Q: What is the starting design, and how does it sit on its target, a phosphopantetheine-binding protein from Streptomyces?

Target: MERTRRIREMLEEQFLIEFDGELTGRSDLFKAGVIDSFGYVQLLSSIEQEFSIHLKDEDFLKNILTSLESIDAFVATKIAERDDR

Starting binder: SLFEQTTQNYKELMFSLIGTLMRNIDGVPNDPDPAAKKAELALQIANLRPFWEDFKKGFSIRNGGKKDKEFDEFADIVDKLFVELDALLAAQ

Here is the predicted structure of the unmutated complex.
């Protein structure tokens, strides 16, 4: 809940968008024209800093995280892994 | 600056990803299902290539379409590395 809100706010502020029903948590942000690959790299760096997590190369190669829901699920997984160390 | 930081972060990311792909290609003969692994890696390269092309476009837009020698040299290296990735995978 708090994590999801923080990620949503980062997306809305960084890319000047609103999740408003037309743009949903499942929307592909690249196809919607909201984010490009340059912006995606900025977002990933912001997420890593905000949540103190690290994206592994295999994670990136298997999935390009293209929606609020997929990004949120990924961050939740990484936080759980970090906390289990 | 954020623009400069993002560019540097991307350089590191792209080289790391390509290095990981090269290592994974090298491992194809030892995979339990080499043909399926080869196909998976082909798909990963195919997905990464448009991401790279889109990044070059995003850089150009934010740089006002101006020529940038350092970025152009970096991009030439990455373009050549994609050619090498294709060759390495085809050899498997």
């Amino acid at each position: 809940m708090e994590r999801t809100r923080r990620i949503r706010e980062m997306l809305e502020e960084q890319f000047l968008i609103e999740f408003d029903g037309e743009l949903t948590g499942r929307s592909d942000l690249f196809k919607a024209g909201v984010i490009d690959s340059f912006g995606y790299v900025q977002l990933l760096s912001s997420i890593e800093q905000e949540f103190s997590i690290h994206l592994k190369d295999e994670d990136f190669l298997k999935n390009i995280l293209t929606s609020l829901e997929s990004i949120d699920a990924f961050v939740a997984t990484k936080i759980a892994e970090r906390d289990d160390r | 600056s954020l623009f400069e930081q993002t560019t540097q972060n991307y350089k590191e990311l792209m080289f790391s990803l390509i290095g990981t792909l090269m290592r994974n290609i090298d491992g194809v003969p030892n995979d339990p299902d080499p043909a399926a692994k080869k196909a998976e890696l082909a798909l990963q390269i195919a997905n990464l290539r448009p991401f790279w092309e889109d990044f070059k476009k995003g850089f150009s837009i934010r740089n006002g379409g101006k020529k940038d020698k350092e970025f152009d040299e970096f991009a030439d290296i990455v373009d050549k590395l994609f050619v090498e990735l294709d060759a390495l995978l085809a050899a498997q």

A: Every structure and effect described here is computed, not measured. The design is a 92-residue minibinder. On its second helix, Phe51, Phe55 and Phe59 cover the target's surface around Ser37 and Phe38, while Arg62 pairs with target Asp36. Its first helix runs past target Val41 toward Asp57, Phe60 and Leu61. Each round compares binder mutations with the baseline, the best design so far.

Q: Is Phe51Leu + Asp54Lys + Phe55Glu a poorer binder than the start?

A: Yes, far poorer in the prediction, with no reliable bound arrangement. All three original second-helix residues touch target Ser37. Losing two rings and putting a charge beside target Phe38 plausibly spoils the fit.

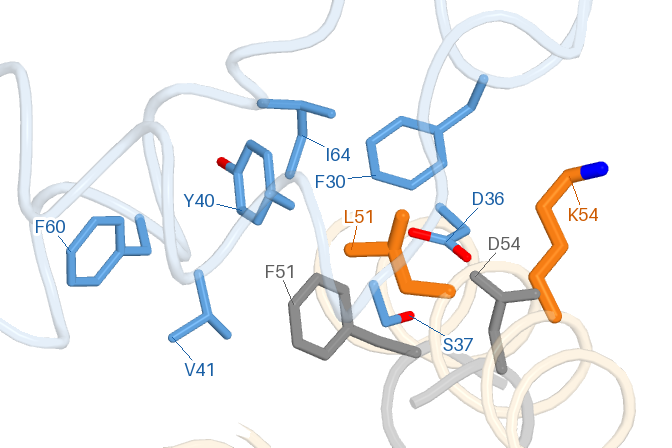
Phe51Leu and Asp54Lys near target Ser37 and Phe60, with old side chains gray, new ones orange and target residues blue. Each close-up shows one of several predicted models, with close polar atoms joined by dashes; the description keeps to bonds found in a majority of the models.

Q: What would you expect Phe3Gln + Thr7Val + Phe51Tyr to do to binding?

A: Probably nothing, so the baseline stays. Gln3 largely lets go of target Phe38 as Val7 settles against it, perhaps compensating. Tyr51 keeps most of the old ring's contacts, though not target Val41.

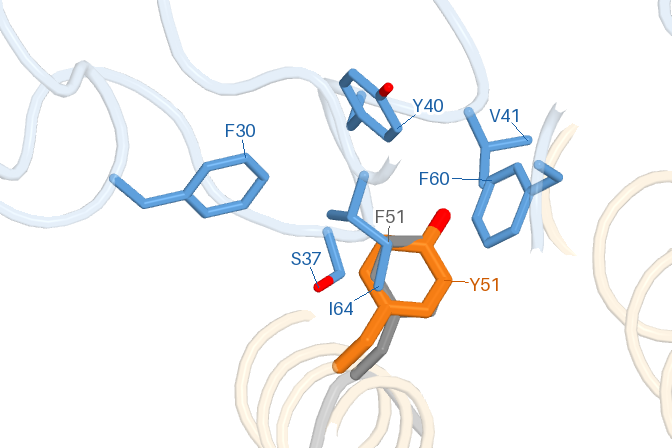
Phe51Tyr near target Ser37, Tyr40 and Phe60.

Q: Does Lys66Arg compromise binding?

A: No, it is predicted to match the baseline and is not kept. Neither side chain at this loop position steadily reaches the target.

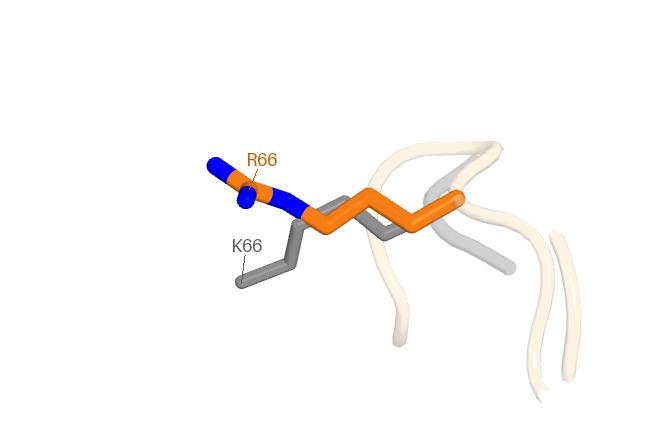
Lys66Arg, with no target residue close enough to show.

Q: Is Phe51Trp + Phe55Leu + Gly58Arg a poorer binder?

A: Yes, poorer as modelled. Arg58 gains a salt bridge to target Asp36, and Trp51 reaches target Phe30 but leaves Tyr40. Binder Thr6 also loses packing. Reshaping the aromatic cluster may cost more than the salt bridge returns.

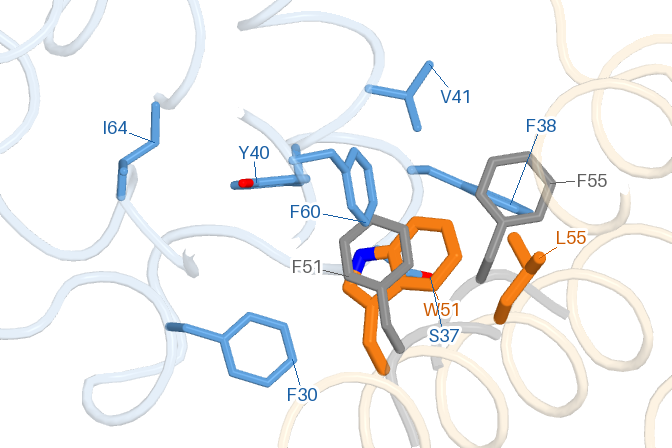
Phe51Trp and Phe55Leu near target Phe30, Ser37 and Phe38.

Q: How would you expect Leu21Trp to affect binding?

A: Probably not at all, and Leu21 stays. Either first-helix side chain rests on target Leu61, so the large ring finds no new partner. Binder Thr6 loses its hydrogen bond to target Gln42.

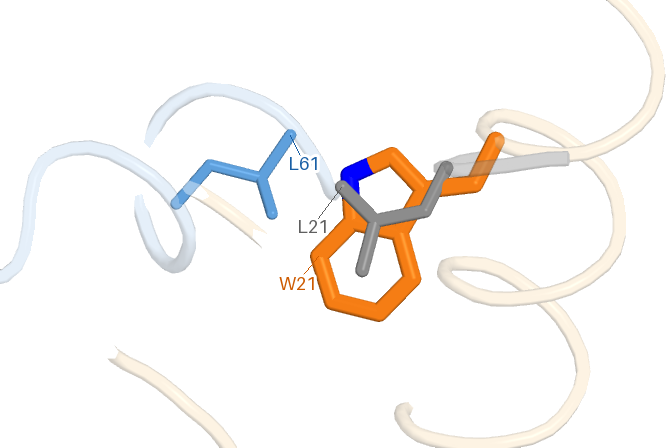
Leu21Trp beside target Leu61.

Q: Does Tyr10Trp + Leu48Glu + Phe55Ile compromise binding?

A: Yes, severely in the prediction, and the binder has no dependable placement. Originally Tyr10 meets target Val41, Phe55 meets target Ser37 and Phe38, and Leu48 grazes target Phe60 and Leu61. Altered shapes and a charge near hydrophobic surface could each contribute.

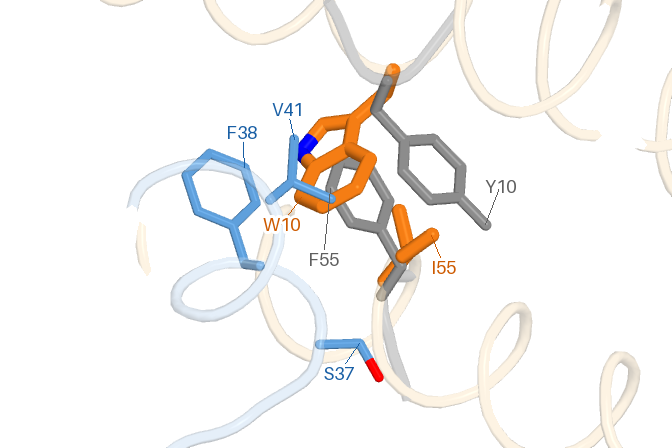
Phe55Ile and Tyr10Trp laid onto the earlier pose, near target Ser37, Phe38 and Val41.

Q: Is Phe3Arg + Leu21Val + Phe59Leu a poorer binder?

A: Yes, it is predicted to be poorer. Arg3 and Leu59 still touch target Phe38, and Val21 still touches target Leu61, but binder Leu2 and Leu13 lose target Gln42 and Phe60, respectively. The smaller side chains at 21 and 59 may fit less snugly.

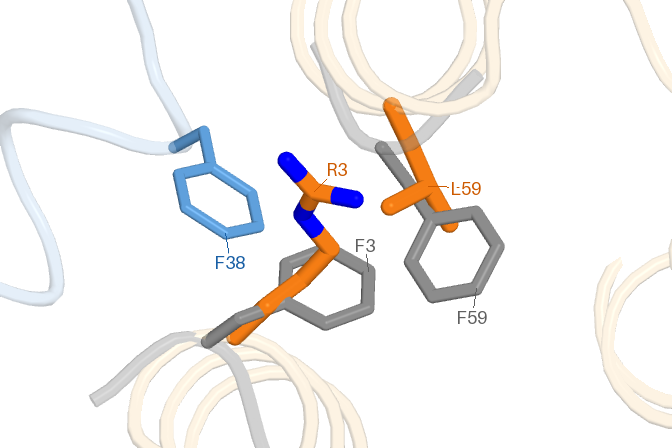
Phe3Arg and Phe59Leu around target Phe38.

Q: What do you expect from Leu17Tyr + Phe51Gln + Phe55Gln?

A: Probably much weaker binding, as no convincing complex emerges. Polar glutamines seem poor substitutes for rings covering target Phe38, Tyr40 and Val41. The effect of replacing Leu17, which lies against target Asp57, Phe60 and Leu61, cannot be separated out.

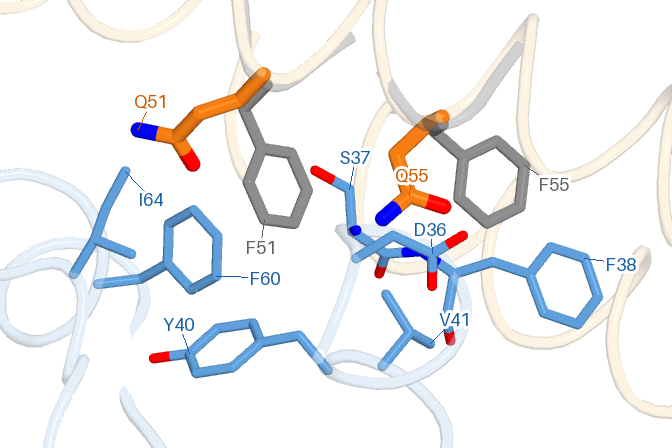
Phe51Gln and Phe55Gln laid onto the earlier pose, near target Phe38, Tyr40 and Val41.

Q: Does Tyr10Phe + Phe59Leu + Arg62Leu compromise binding?

A: Yes, predicted binding weakens. Phe10 adds contact with target Ser37 and Leu59 keeps target Phe38, but Leu62 gives up both the salt bridge to target Asp36 and contact with Phe38. That loss is a plausible cause, though it is not isolated.

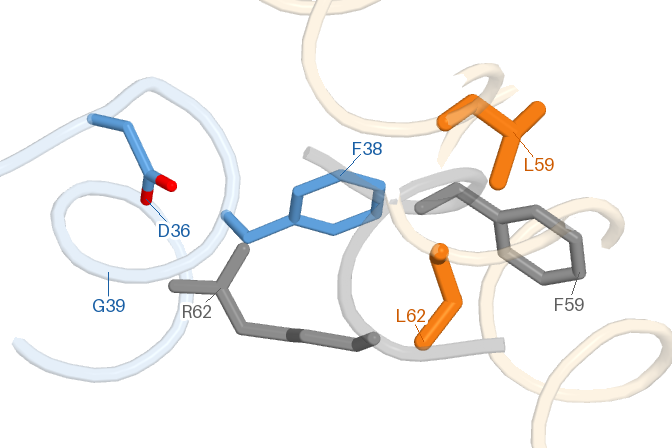
Arg62Leu and Phe59Leu near target Asp36 and Phe38.

Q: Is Leu2Gln + Glu12Asp + Leu17Asn a poorer binder?

A: No, it is a better predicted binder and becomes the baseline. On the first helix, Asn17 hydrogen-bonds to target Asp57, which leucine could only lean against, so a polar partner may suit that acid. It leaves target Phe60, which binder Leu48 picks up. Gln2 keeps target Gln42, and position 12 remains without a steady partner.

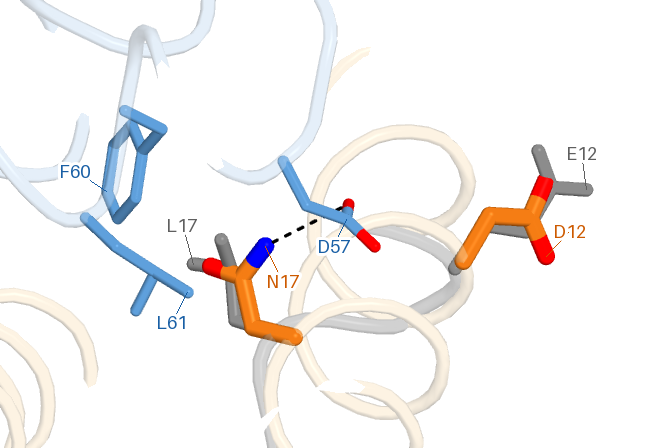
Leu17Asn and Glu12Asp, with target Asp57, Phe60 and Leu61.

Q: What would you expect Asn9Asp + Met22Arg + Glu73Ala to do?

A: Probably weaken binding greatly. Asp9 keeps its hydrogen bond to target Ser45 and adds a salt bridge to Lys56, but binder Ser16 and Thr20 lose their hydrogen bonds to target Asp57, suggesting a shifted first helix. Positions 22 and 73 have no lasting target contact before or after.

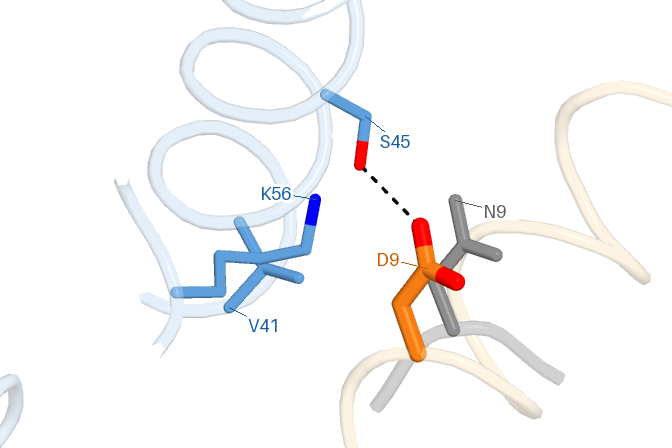
Asn9Asp near target Ser45 and Lys56.

Q: Does Gln2Ala + Asn17Arg + Gln44Asp compromise binding?

A: No, it is a predicted improvement, and all three mutations carry forward. Arg17 lies along target Asp57, Leu61 and Lys62 and forms a salt bridge with Glu58. On the second helix, Asp44 trades contact with target Leu61 for a salt bridge to Lys62, perhaps easing that lysine's repulsion of Arg17. Ala2 only brushes target Gln42.

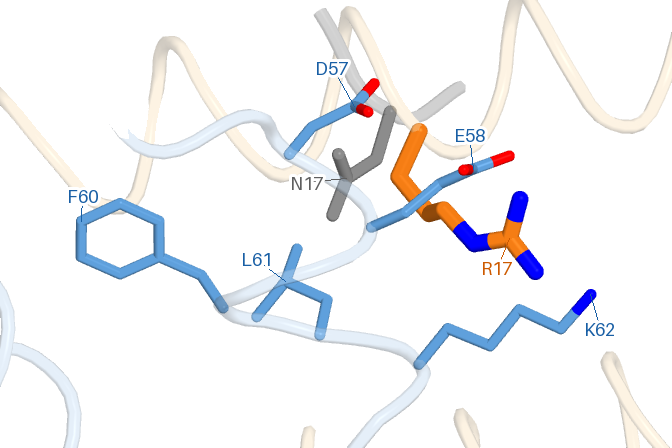
Asn17Arg near target Asp57, Glu58, Leu61 and Lys62.

Q: Is Phe3Leu + Asn9Val + Phe55Leu a poorer binder than this baseline?

A: Yes, far poorer by prediction, with no trustworthy binding position. Two rings that touch target Phe38 are gone, and valine's side chain cannot replace Asn9's hydrogen bond to target Ser45.

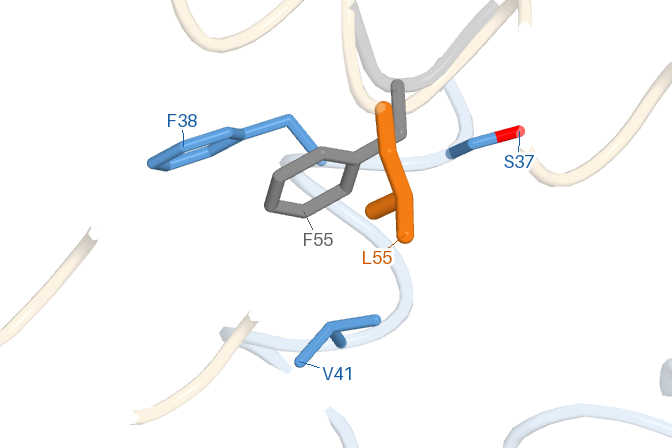
Phe55Leu laid onto the earlier pose, near target Ser37, Phe38 and Val41.

Q: What would you expect of Phe55Leu alone?

A: Probably much weaker binding. Leucine still meets target Ser37 and Phe38 but misses Val41, which Phe55 reaches in this baseline. Being hydrophobic is apparently not enough here; the ring's size and flat face seem to matter.

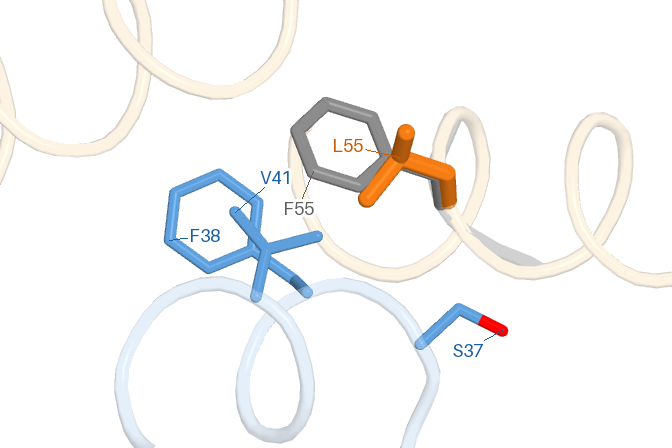
Phe55Leu beside target Ser37, Phe38 and Val41.

Q: Does Arg17Asn compromise binding?

A: Yes, predicted binding falls sharply. Asparagine keeps only target Leu61, losing the hydrogen bond to Asp57 and the salt bridge to Glu58. This isolates arginine's value in the present baseline, probably a matter of reach and charge.

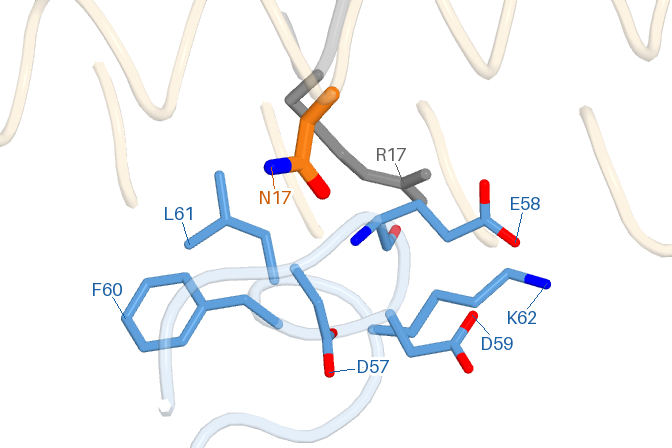
Arg17Asn near target Asp57, Glu58 and Leu61.

Q: Is Gly58Trp a poorer binder?

A: Yes, far poorer as modelled, with no settled complex. This second-helix glycine just skims target Asp36 and Phe38. A flexible arginine fits there in an earlier, weaker variant, but a rigid, bulky ring may find no room.

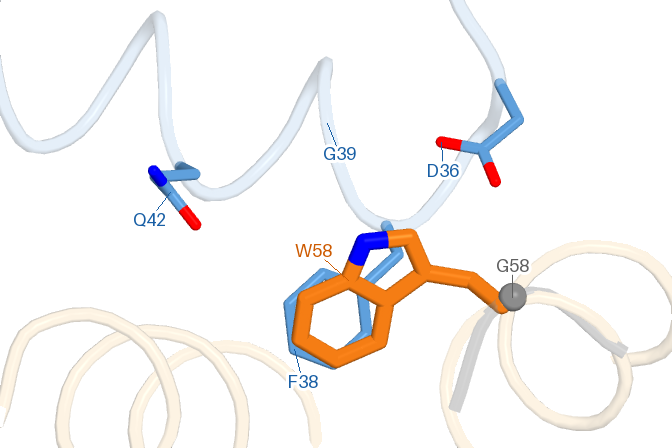
Gly58Trp laid onto the earlier pose, near target Asp36 and Phe38.

Q: What would you expect Met14Tyr to do to binding?

A: Probably strengthen it, and it is kept. On the first helix, methionine scarcely reaches target Leu61, whereas tyrosine packs against it, plausibly covering more hydrophobic surface. Binder Tyr10 gains contact with target Phe38 as binder Phe3 and Thr6 release it.

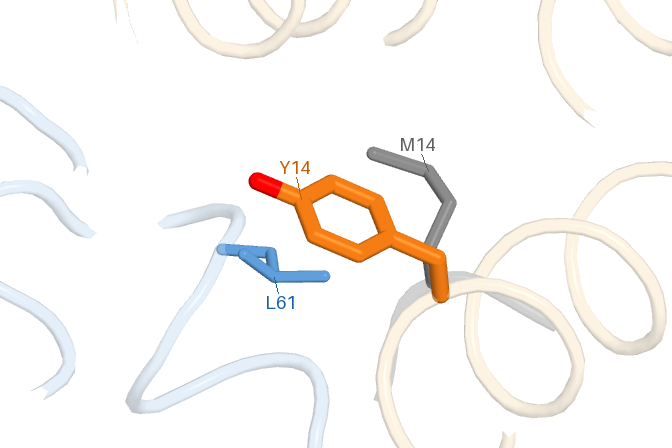
Met14Tyr beside target Leu61.

Q: Which design is best overall?

A: The one carrying Leu2Ala + Glu12Asp + Met14Tyr + Leu17Arg + Gln44Asp. Its interface is confidently modelled, and it is predicted to bind far better than the start.

Final binder: SAFEQTTQNYKDLYFSRIGTLMRNIDGVPNDPDPAAKKAELALDIANLRPFWEDFKKGFSIRNGGKKDKEFDEFADIVDKLFVELDALLAAQ

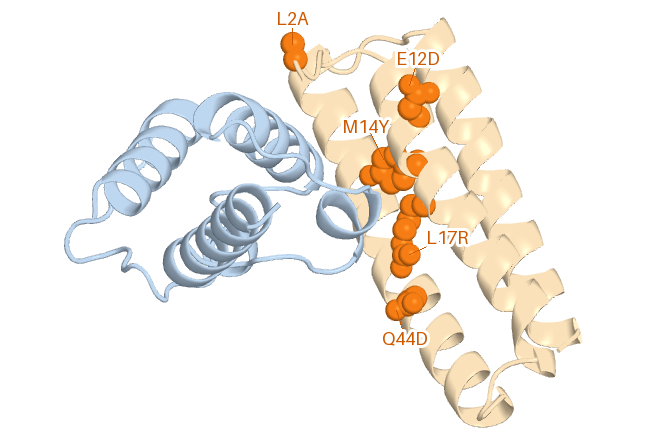
The final complex, with the target pale blue, the binder pale orange and side chains that differ from the start as orange spheres.

Q: What does this target want from a binder?

A: The predictions favor aromatic rings at binder positions 51, 55 and 59, over target Ser37, Phe38, Tyr40 and Val41. The case is firmest for Phe55, while position 51 appears to tolerate tyrosine. Alongside them, binder Asp54 hydrogen-bonds to target Ser37 and binder Arg62 pairs with target Asp36, though neither is tested alone.

Around target Leu61, they favor tyrosine at binder position 14 and a long, positive arginine at 17, near target Asp57 and Glu58. An acid at 44, facing target Lys62, may help too.

They disfavor shrinking Phe55, putting tryptophan at binder position 58, and combinations that bring polar or charged side chains into the aromatic cluster. A new salt bridge is no guarantee of better predicted binding when existing contacts are lost along with it.